The surface this nanobody covers on PhnB, a protein from Microbacteriaceae, is a patch of β-strands bordered by short stretches of helix and by loops. It is rich in methionine and aromatic side chains, with polar and charged groups scattered among them.

The target sequence is: MSISLNPYLNFHGTASDALEFYHSVLGGEIRLMQYDSIPGMMGDPAEAEKIMHGQIDTPDRLTIMAADYPSSMADAPDAAASGHSVCVSGDDADRIRALWEGLSQGAQIREPFETAPWGDTFGMLADRFGVPWMFSLAPQAGADSPS

The starting nanobody is: QVQLVESGGGLVQAGGSLRLSCAVSGRDDNIVPMGWFRQAPGKEREFVATIFVYQDYALYADSVKGRFTISRDTAKNMVFLQMNSLKIEDTALYYCAVFALPETKTYSLNSAYAYWGQGTQVTVSS

Structure prediction before any mutation:
């Protein structure tokens, strides 16, 4: 038995697009289950094609889960409106910079991902779906001002 | 390896109530929705109600909305269906089912791997 912790991102019809975008950046395995995977649960075709649950699992144990609310929950807050950010942190510079660069495509950059004089690297963005992300890279050996 | 055992069916007069139980044994970490389905003689199996592992809402077929309530007891790994105001047309074999993400990597959006119970009979008499 183990435990895990991962974001669960709720959308209003764009969960498939979001998960496919995140998969293109994160890699790994993507699995999607539409509402129409359950026979007869949804009568409206537009509801049936929404994502009841999806997730990405990577070999480096990054997991993102997501779903679309049914139309009966149109007022529920989605991931862009939640007030929470997904934070990526660690010391793997190549991997973290690649994730930042990938998620930056179509994003609103809120804080550029830049190394401070003391060696920490930090950035913030809202991705193309409005989901807020924060990135933190620990100081690297020999890290100094960009030259 | 997941097994489902339904109980609580029986004969009841119209207007009455029954509570169905489904004991879920075994383990599959990919299970997401859990629900109840029914099949009347000569008809195809139809959706009744579902509840989700990761959400705090339930979905119901229009024919049972307001009369049936699905719930779960996570500690006992059980799913329940409270059936009130029963009608003759509710007579059917009631199945518990759970649905899982497929084990294999796929971009198929309609894939689900299902586990079904053997069913419990509900008969509503006038």
């Amino acid at each position: 038995m183990s435990i895990s912790l991962n974001p669960y991102l709720n959308f209003h019809g764009t969960a498939s697009d979001a998960l496919e975008f995140y998969h293109s950046v994160l890699g790994g395995e993507i699995r999607l289950m539409q509402y129409d995977s359950i026979p007869g649960m949804m009568g409206d075709p537009a509801e049936a094609e929404k994502i009841m649950h999806g997730q990405i699992d990577t070999p480096d144990r990054l997991t993102i889960m997501a779903a679309d609310y049914p139309s009966s929950m149109a007022d529920a807050p989605d991931a862009a409106a939640s007030g929470h950010s997904v934070c990526v942190s660690g010391d793997d510079a190549d991997r973290i910079r690649a994730l930042w660069e990938g998620l930056s495509q179509g994003a609103q950059i809120r804080e550029p991902f830049e190394t401070a004089p003391w060696g920490d690297t930090f950035g913030m963005l809202a991705d193309r779906f409005g989901v807020p992300w924060m990135f933190s890279l620990a100081p690297q050996a020999g890290a100094d001002s960009p030259s | 390896q997941v097994q489902l055992v339904e109980s609580g069916g029986g004969l009841v007069q119209a207007g009455g109530s029954l509570r169905l139980s489904c004991a879920v044994s075994g383990r599959d970490d990919n299970i997401v929705p859990m629900g109840w389905f029914r099949q009347a003689p000569g008809k195809e199996r139809e959706f009744v109600a579902t509840i989700f592992v990761y959400q705090d809402y339930a979905l119901y077929a229009d024919s049972v909305k307001g009369r049936f309530t699905i719930s779960r007891d996570t500690a006992k790994n059980m799913v329940f269906l409270q059936m009130n105001s029963l009608k003759i047309e509710d007579t059917a074999l009631y199945y518990c089912a759970v649905f899982a993400l497929p084990e294999t990597k796929t971009y198929s959006l309609n894939s689900a791997y299902a586990y079904w119970g053997q069913g419990t009979q509900v008969t509503v008499s006038s």

Residues are numbered sequentially along each chain, without an antibody numbering scheme. Every structure and outcome here is a computed prediction, and none has been tested at the bench. Each step makes one or more swaps in the parent sequence, meaning the best design so far, and is judged against it.

## Step 1: Position 50

The binder's Thr50, in CDR2, rests against the target's Met41. Does p.Thr50Ile bind more tightly or more loosely than the parent sequence?

More loosely, the model predicts, so the swap is dropped. Isoleucine reaches the target's Ile38 as well as Met41, and the binder's Gln55 picks up the target's Tyr8. Extra contact does not guarantee a better fit, and the larger side chain may crowd this spot.

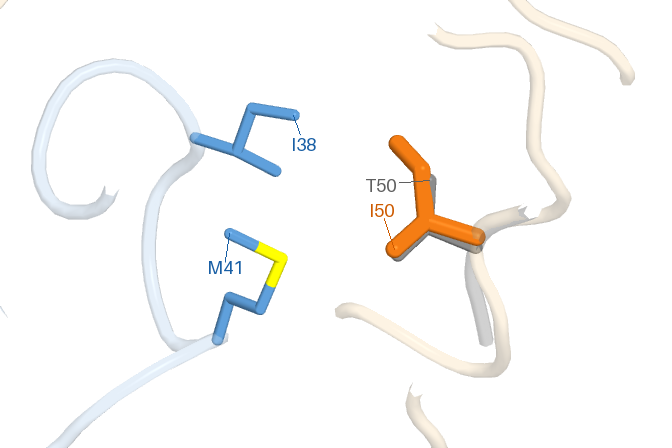
The swap p.Thr50Ile beside target Ile38 and Met41, with the old side chain in gray, the new one in orange and target residues in blue. The close-ups each come from a single predicted structure, whose polar contacts are dashed; some don't hold up in repeat predictions, and the text doesn't count them.

## Step 2: Position 57

Tyr57, also in CDR2, hydrogen-bonds to the target's Tyr35 and lies against its Pro70 and Met73. What's the verdict on p.Tyr57Lys?

Unfavorable, with weaker predicted binding. Lysine keeps the hydrogen bond and the Met73 contact but loses Pro70. A thin, flexible chain probably covers this nonpolar patch less well than a flat ring.

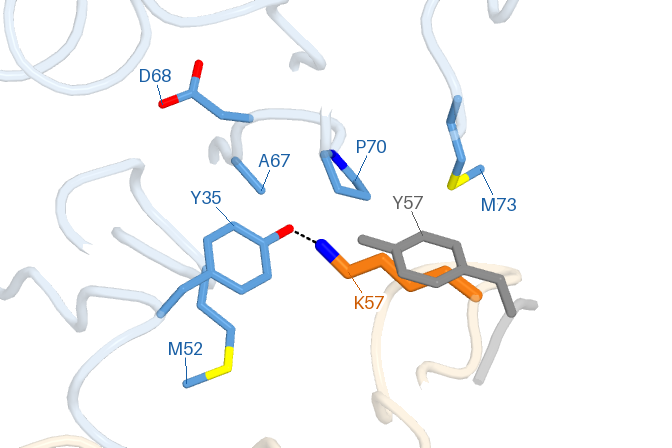
The swap p.Tyr57Lys, with target Tyr35, Pro70 and Met73 among the residues drawn.

## Step 3: Positions 32 and 112

The binder's Val32, in CDR1, touches the target's His53, while Ala112, in CDR3, only grazes its Met33 and Ser37. Would a variant with p.Val32Ile and p.Ala112Leu bind better or worse?

Better, by prediction, and it becomes the parent sequence. Ile32 adds the target's Met33, and Leu112 settles against Met33, Ser37 and Ile38. The binder's Asn30 loses its hydrogen bond to target Arg31, but its Ser108 and Asn110 gain backbone hydrogen bonds with the target strand carrying Ile30 and Leu32. Fuller nonpolar packing may help seat CDR3 along that strand, though neither swap can be credited alone.

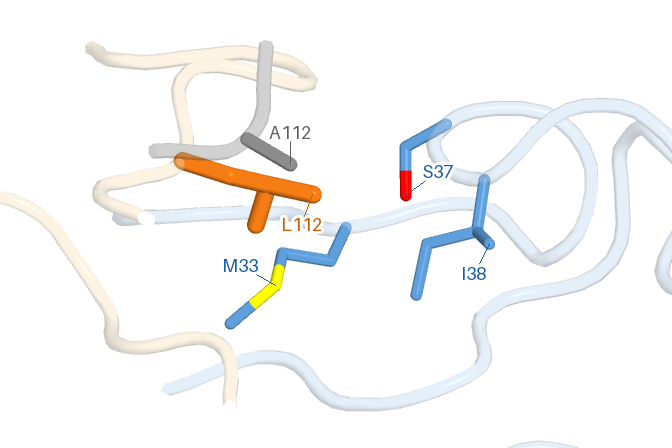
The swap p.Ala112Leu with target Met33, Ser37 and Ile38.

## Step 4: Position 50 again

Thr50 still leans on the target's Met41. Does p.Thr50Ser tighten or loosen binding?

It tightens it in the prediction, and serine is carried forward. Ser50 makes only glancing contact with Met41, so added contact cannot explain the gain. Together with the isoleucine result, this suggests that the methionine needs room here.

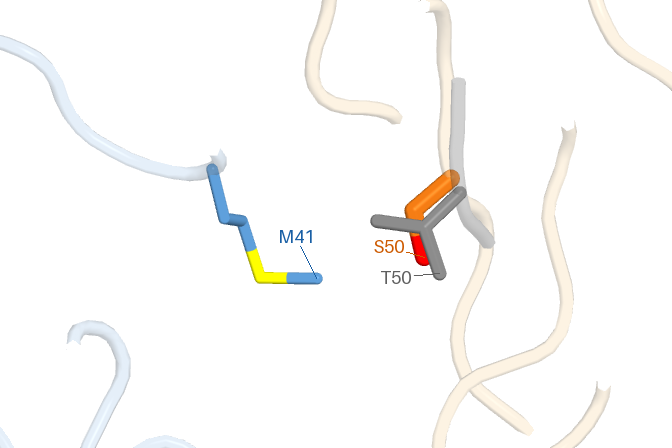
The swap p.Thr50Ser next to target Met41.

## Step 5: Position 105

Lys105, in CDR3, just brushes the target's Glu29 and Ile30. How does p.Lys105Gly fare?

Predicted binding is about the same, and the parent sequence stays. Glycine remains at the fringe of Glu29. A lysine near a glutamate looks useful, but this one forms no salt bridge and seems to contribute little.

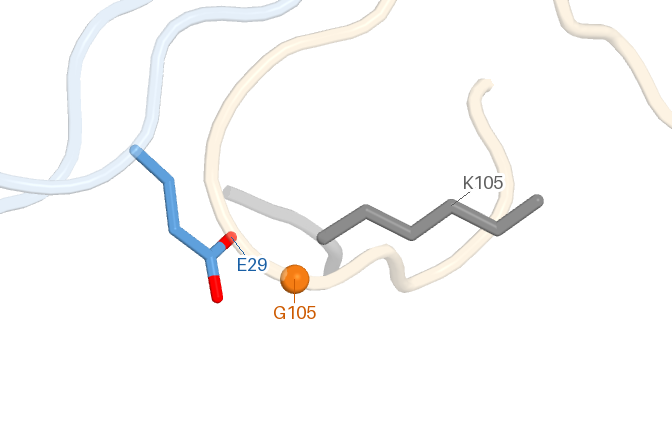
The swap p.Lys105Gly near target Glu29.

## Step 6: Positions 50, 52, 107 and 108

In CDR2, Ser50 skims the target's Met41, and Phe52 sits among its Tyr35, Met41 and Met52. In CDR3, Tyr107 hydrogen-bonds to target Glu20 and touches Ile30, while Ser108 pairs with the target's backbone. Is binding better or worse with p.Ser50Asp, p.Phe52Leu, p.Tyr107Arg and p.Ser108Val?

Worse, the model says, and the set is discarded. Arg107 forms a salt bridge with Glu20, Val108 adds the target's Arg31 and Met33, and Leu52 keeps the same neighbors. However, Asp50 presses a charge against Met41, and the binder's Gln55 trades its hydrogen bond to target Asn10 for other partners. Either could outweigh the gains.

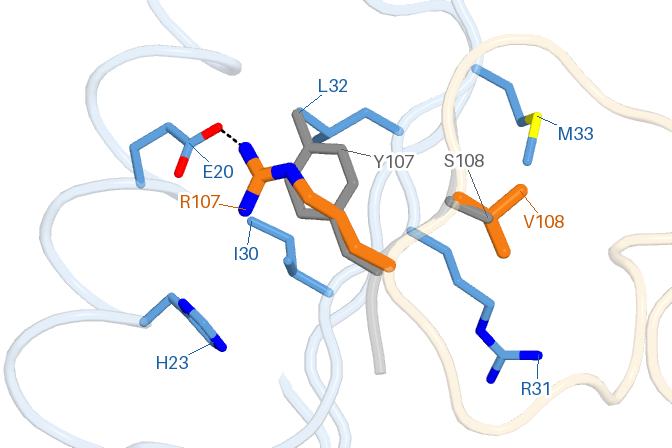
The swaps p.Ser108Val and p.Tyr107Arg, with target Glu20, Ile30, Arg31 and Met33.

## Step 7: Positions 106 and 108

The backbone of the binder's Thr106 hydrogen-bonds to that of target Ile30, and Ser108 does likewise with Ile30 and Leu32. Do p.Thr106Tyr and p.Ser108Trp make for a tighter or a looser complex?

A much looser one is predicted. Neither new residue holds a steady contact, and the binder's Asn110 loses its bonds to the backbone of target Leu32 and Gln34. Backbone pairing needs the chains close together, and one or both bulky rings probably prevent that.

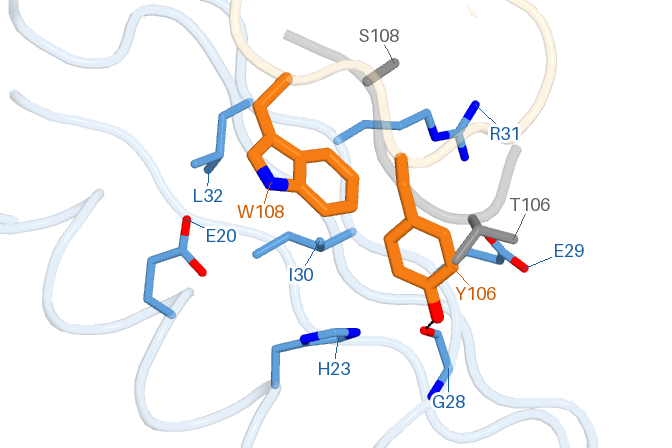
The swaps p.Thr106Tyr and p.Ser108Trp beside target Glu29, Ile30, Arg31 and Leu32.

## Step 8: Position 55

Gln55, in CDR2, hydrogen-bonds to the target's Asn10. What's the call on p.Gln55Thr?

Strongly unfavorable, with far weaker predicted binding. Threonine touches the target's Tyr8 instead, and the bond from binder Tyr57 to target Tyr35 also disappears. Glutamine's long amide apparently reaches a partner that threonine cannot, and may steady the surrounding loop.

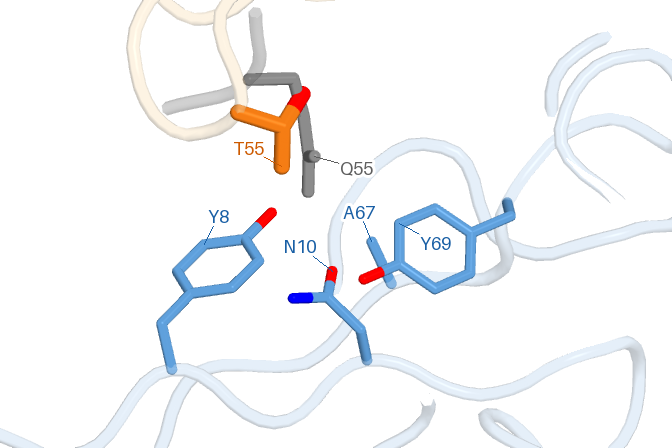
The swap p.Gln55Thr with target Tyr8, Asn10, Ala67 and Tyr69.

## Step 9: Positions 33, 105, 108 and 109

Pro33, in CDR1, contacts the target's Met33, Ile38 and Met52. In CDR3, Lys105 skims target Glu29 and Ile30, Ser108 pairs with the strand, and Leu109 lies against target Leu32 and Gln34. Do p.Pro33Val, p.Lys105Gly, p.Ser108Val and p.Leu109Arg together help or hurt?

They help, with stronger predicted binding, and this is the new parent sequence. Val108 keeps the backbone pairing and adds the target's Arg31. Val33 retains Ile38 and Met52, Arg109 retains Leu32, and Gly105 stays peripheral. The binder's Pro102 now meets target Met33, and its Asn110 hydrogen-bonds to Ser37. Valine suits extended strands, which may help at 108, but it also appeared in the losing set of step 6, so the credit stays with the group.

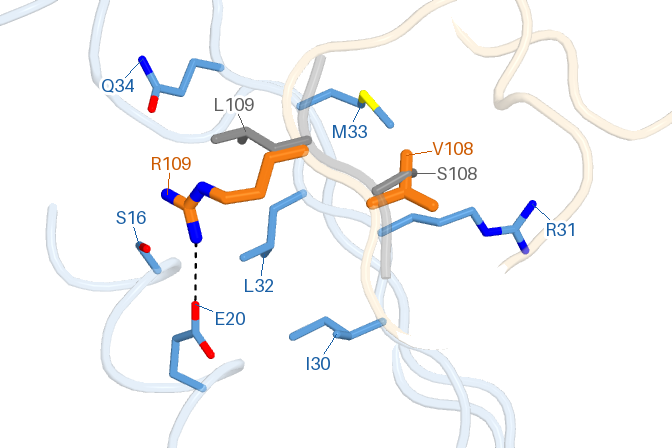
The swaps p.Ser108Val and p.Leu109Arg, with target Ile30, Arg31, Leu32 and Gln34.

## Step 10: Positions 109 and 112

The binder's Arg109 touches target Leu32, and its Leu112 fits against Met33, Ser37 and Ile38. Is the grip tighter or looser with p.Arg109Trp and p.Leu112Phe?

Looser, according to the model. Trp109 adds the target's Gln34, but Phe112 loses Ile38, and the binder's Pro102 leaves Met33. A rigid ring may fit the hollow at 112 less well than leucine, although the tryptophan could share the blame.

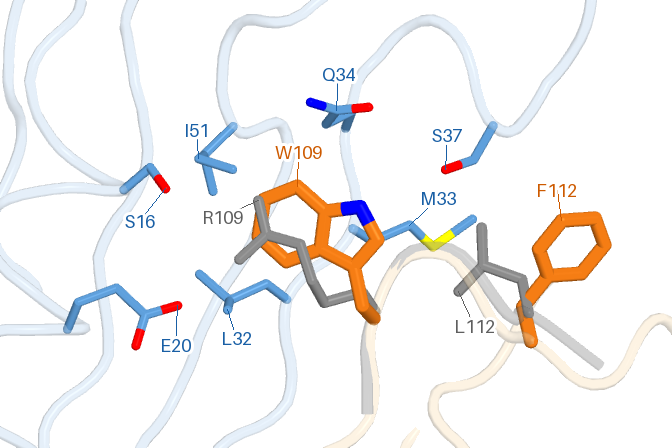
The swaps p.Arg109Trp and p.Leu112Phe, with target Leu32, Met33, Gln34 and Ser37.

## Step 11: Positions 30, 50, 99 and 112

The binder's Asn30 and Ser50 lightly touch target Arg31 and Met41, respectively, while its Phe99 and Leu112 both contact Ile38. What's the verdict on p.Asn30Gly, p.Ser50Thr, p.Phe99Val and p.Leu112Val?

Very unfavorable, with a large drop in predicted binding. Gly30 has no lasting contact, Val99 still reaches Ile38, and Val112 keeps only Ser37. Thr50 presses on Met41 again, while the binder's Leu59 loses target Tyr35 and Met41, and its Phe47 loses Gly40. Thinner packing around Ile38 probably compounds the cost of undoing step 4.

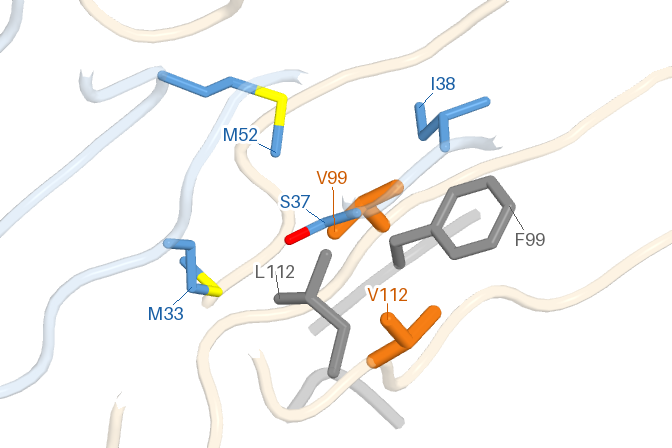
The swaps p.Leu112Val and p.Phe99Val, with target Met33, Ser37, Ile38 and Met52.

## Step 12: Positions 99 and 112

The binder's Phe99 and Leu112 share the target's Ile38. Would p.Phe99Trp with p.Leu112Val bind better or worse?

Worse, as modeled. Trp99 still touches Ile38, while Val112 holds Met33 and Ser37 but falls short of Ile38. Enlarging one side chain does not seem to make up for shortening the other.

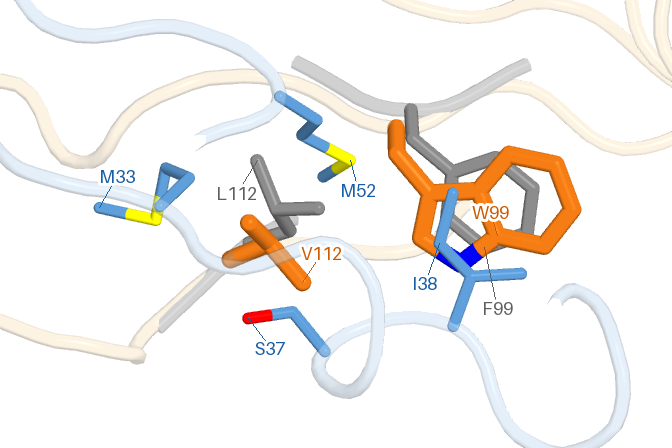
The swaps p.Leu112Val and p.Phe99Trp, with target Met33, Ser37, Ile38 and Met52.

## Step 13: Positions 101, 105, 111 and 112

In CDR3, Leu101 nestles among the target's Arg31, Met33 and His53. Gly105 grazes target Glu29 and Ile30, Ser111 grazes Met33, and Leu112 spans Met33, Ser37 and Ile38. Do p.Leu101Phe, p.Gly105Val, p.Ser111Asp and p.Leu112Thr strengthen or weaken binding?

They are predicted to weaken it. Phe101 adds target Leu32, but Val105 stays marginal, Asp111 makes no stable contact, and Thr112 keeps only Met33. The binder's Phe37 also loses Ile38, and its Pro102 loses Arg31 and Met33. Poorer cover for Ile38 is one plausible cause.

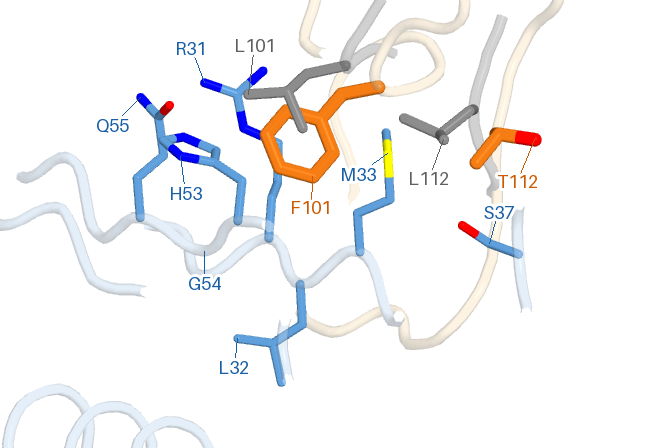
The swaps p.Leu101Phe and p.Leu112Thr, with target Arg31, Leu32, Met33, Ser37 and His53.

## Step 14: Positions 54, 107, 110 and 112

Tyr54, in CDR2, lies against the target's Tyr8, His53 and Met65. In CDR3, Tyr107 engages target Glu20 and Ile30, Asn110 hydrogen-bonds to Leu32, Gln34 and Ser37, and Leu112 covers Met33, Ser37 and Ile38. How do p.Tyr54Asn, p.Tyr107Arg, p.Asn110Asp and p.Leu112Glu fare?

Badly, with far weaker predicted binding. Asn54 and Asp110 are left with glancing contacts, and Glu112 has no steady partner. Arg107 turns to the target's Ser16 and Leu32, with no salt bridge to Glu20. The likely costs include a lost aromatic ring, a charge facing nonpolar surface, and an aspartate side chain that cannot donate hydrogen bonds as asparagine does.

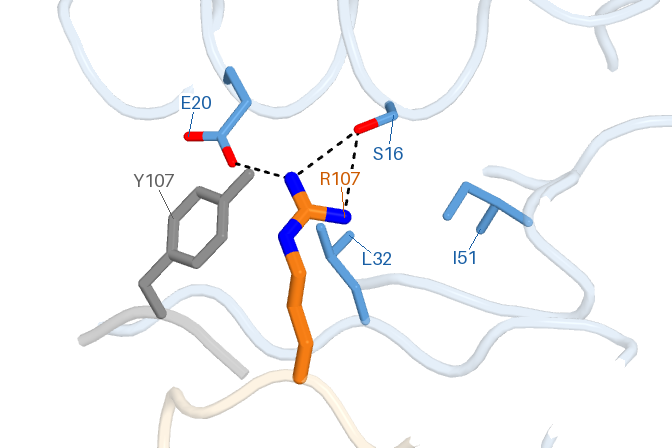
The swap p.Tyr107Arg with target Ser16, Glu20 and Leu32, the old binder laid onto the new pose.

## Step 15: Positions 57, 101, 105 and 111

The binder's Tyr57 engages target Tyr35, Pro70 and Met73, and its Leu101 contacts Arg31, Met33 and His53. Gly105 and Ser111 sit at the margins, near target Glu29 and Met33. Is binding better or worse with p.Tyr57Ala, p.Leu101Ile, p.Gly105Leu and p.Ser111Arg?

Much worse, the model predicts. Ala57 keeps only Met73, Ile101 keeps only Met33, and Leu105 and Arg111 remain marginal. Losing the tyrosine probably matters, as in step 2, and isoleucine's earlier branch may shorten its reach.

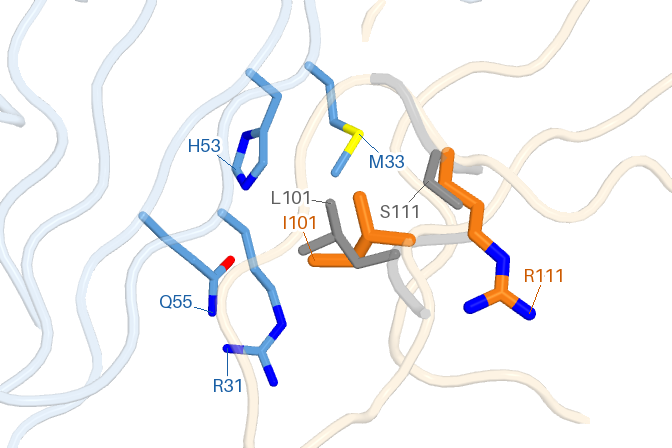
The swaps p.Leu101Ile and p.Ser111Arg, with target Arg31, Met33, His53 and Gln55.

## Step 16: Positions 105 and 112

The binder's Gly105 brushes target Glu29 and Ile30, and its Leu112 rests on Met33, Ser37 and Ile38. Do p.Gly105Arg and p.Leu112Asn bind the target more tightly or more loosely?

More loosely in the prediction, so the parent sequence stands. Arg105 forms no salt bridge. Asn112 keeps Met33 and hydrogen-bonds to Ser37, but gives up Ile38, while the binder's Asn110 loses its own bond to Ser37. The polar gain seems a poor trade for leucine's packing.

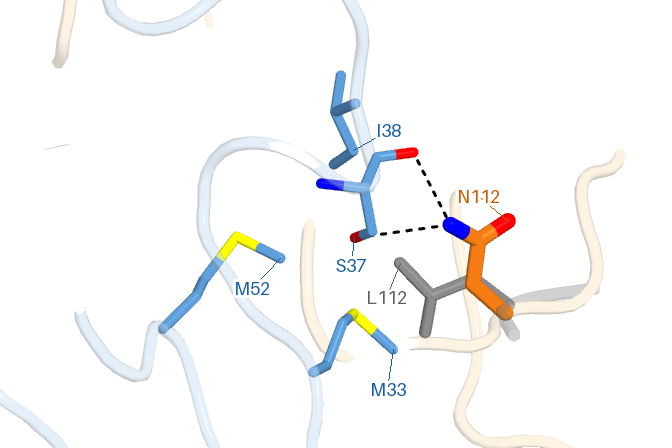
The swap p.Leu112Asn with target Met33, Ser37, Ile38 and Met52.

## What this target wants

The best design comes from step 9 and carries p.Val32Ile, p.Pro33Val, p.Thr50Ser, p.Lys105Gly, p.Ser108Val, p.Leu109Arg and p.Ala112Leu. It is predicted to bind far better than the start, with a confidently modeled interface.

Its sequence is: QVQLVESGGGLVQAGGSLRLSCAVSGRDDNIIVMGWFRQAPGKEREFVASIFVYQDYALYADSVKGRFTISRDTAKNMVFLQMNSLKIEDTALYYCAVFALPETGTYVRNSLYAYWGQGTQVTVSS

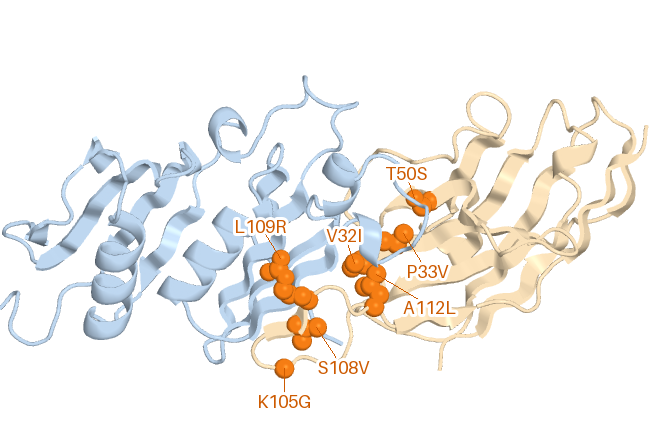
The final complex, with the target in pale blue, the binder in pale orange and side chains that differ from the start as orange spheres.

The predictions favor nonpolar cover for the target's Met33, Ile38 and Met52, supplied between them by the binder's Val33, Phe37, Phe99, Leu101 and Leu112. Leucine looks well matched at 112: every variant replacing it loses that position's Ile38 contact and fares worse, though always alongside other swaps.

They also favor CDR3 backbone pairing with the target's Ile30 and Leu32, with compact side chains at binder positions 106 and 108 and asparagine at 110. In CDR2, they prefer a small serine at 50, glutamine at 55 to reach target Asn10, and tyrosine at 57. The aromatic rings at 52 and 54 also carry contacts, but neither is tested alone. Position 105 appears to need no side chain.

The things to avoid, on these predictions, are bulk at 50 or along the paired strand, shorter side chains at 55 and 57, and polar or charged groups in place of the packing around the target's Ile38.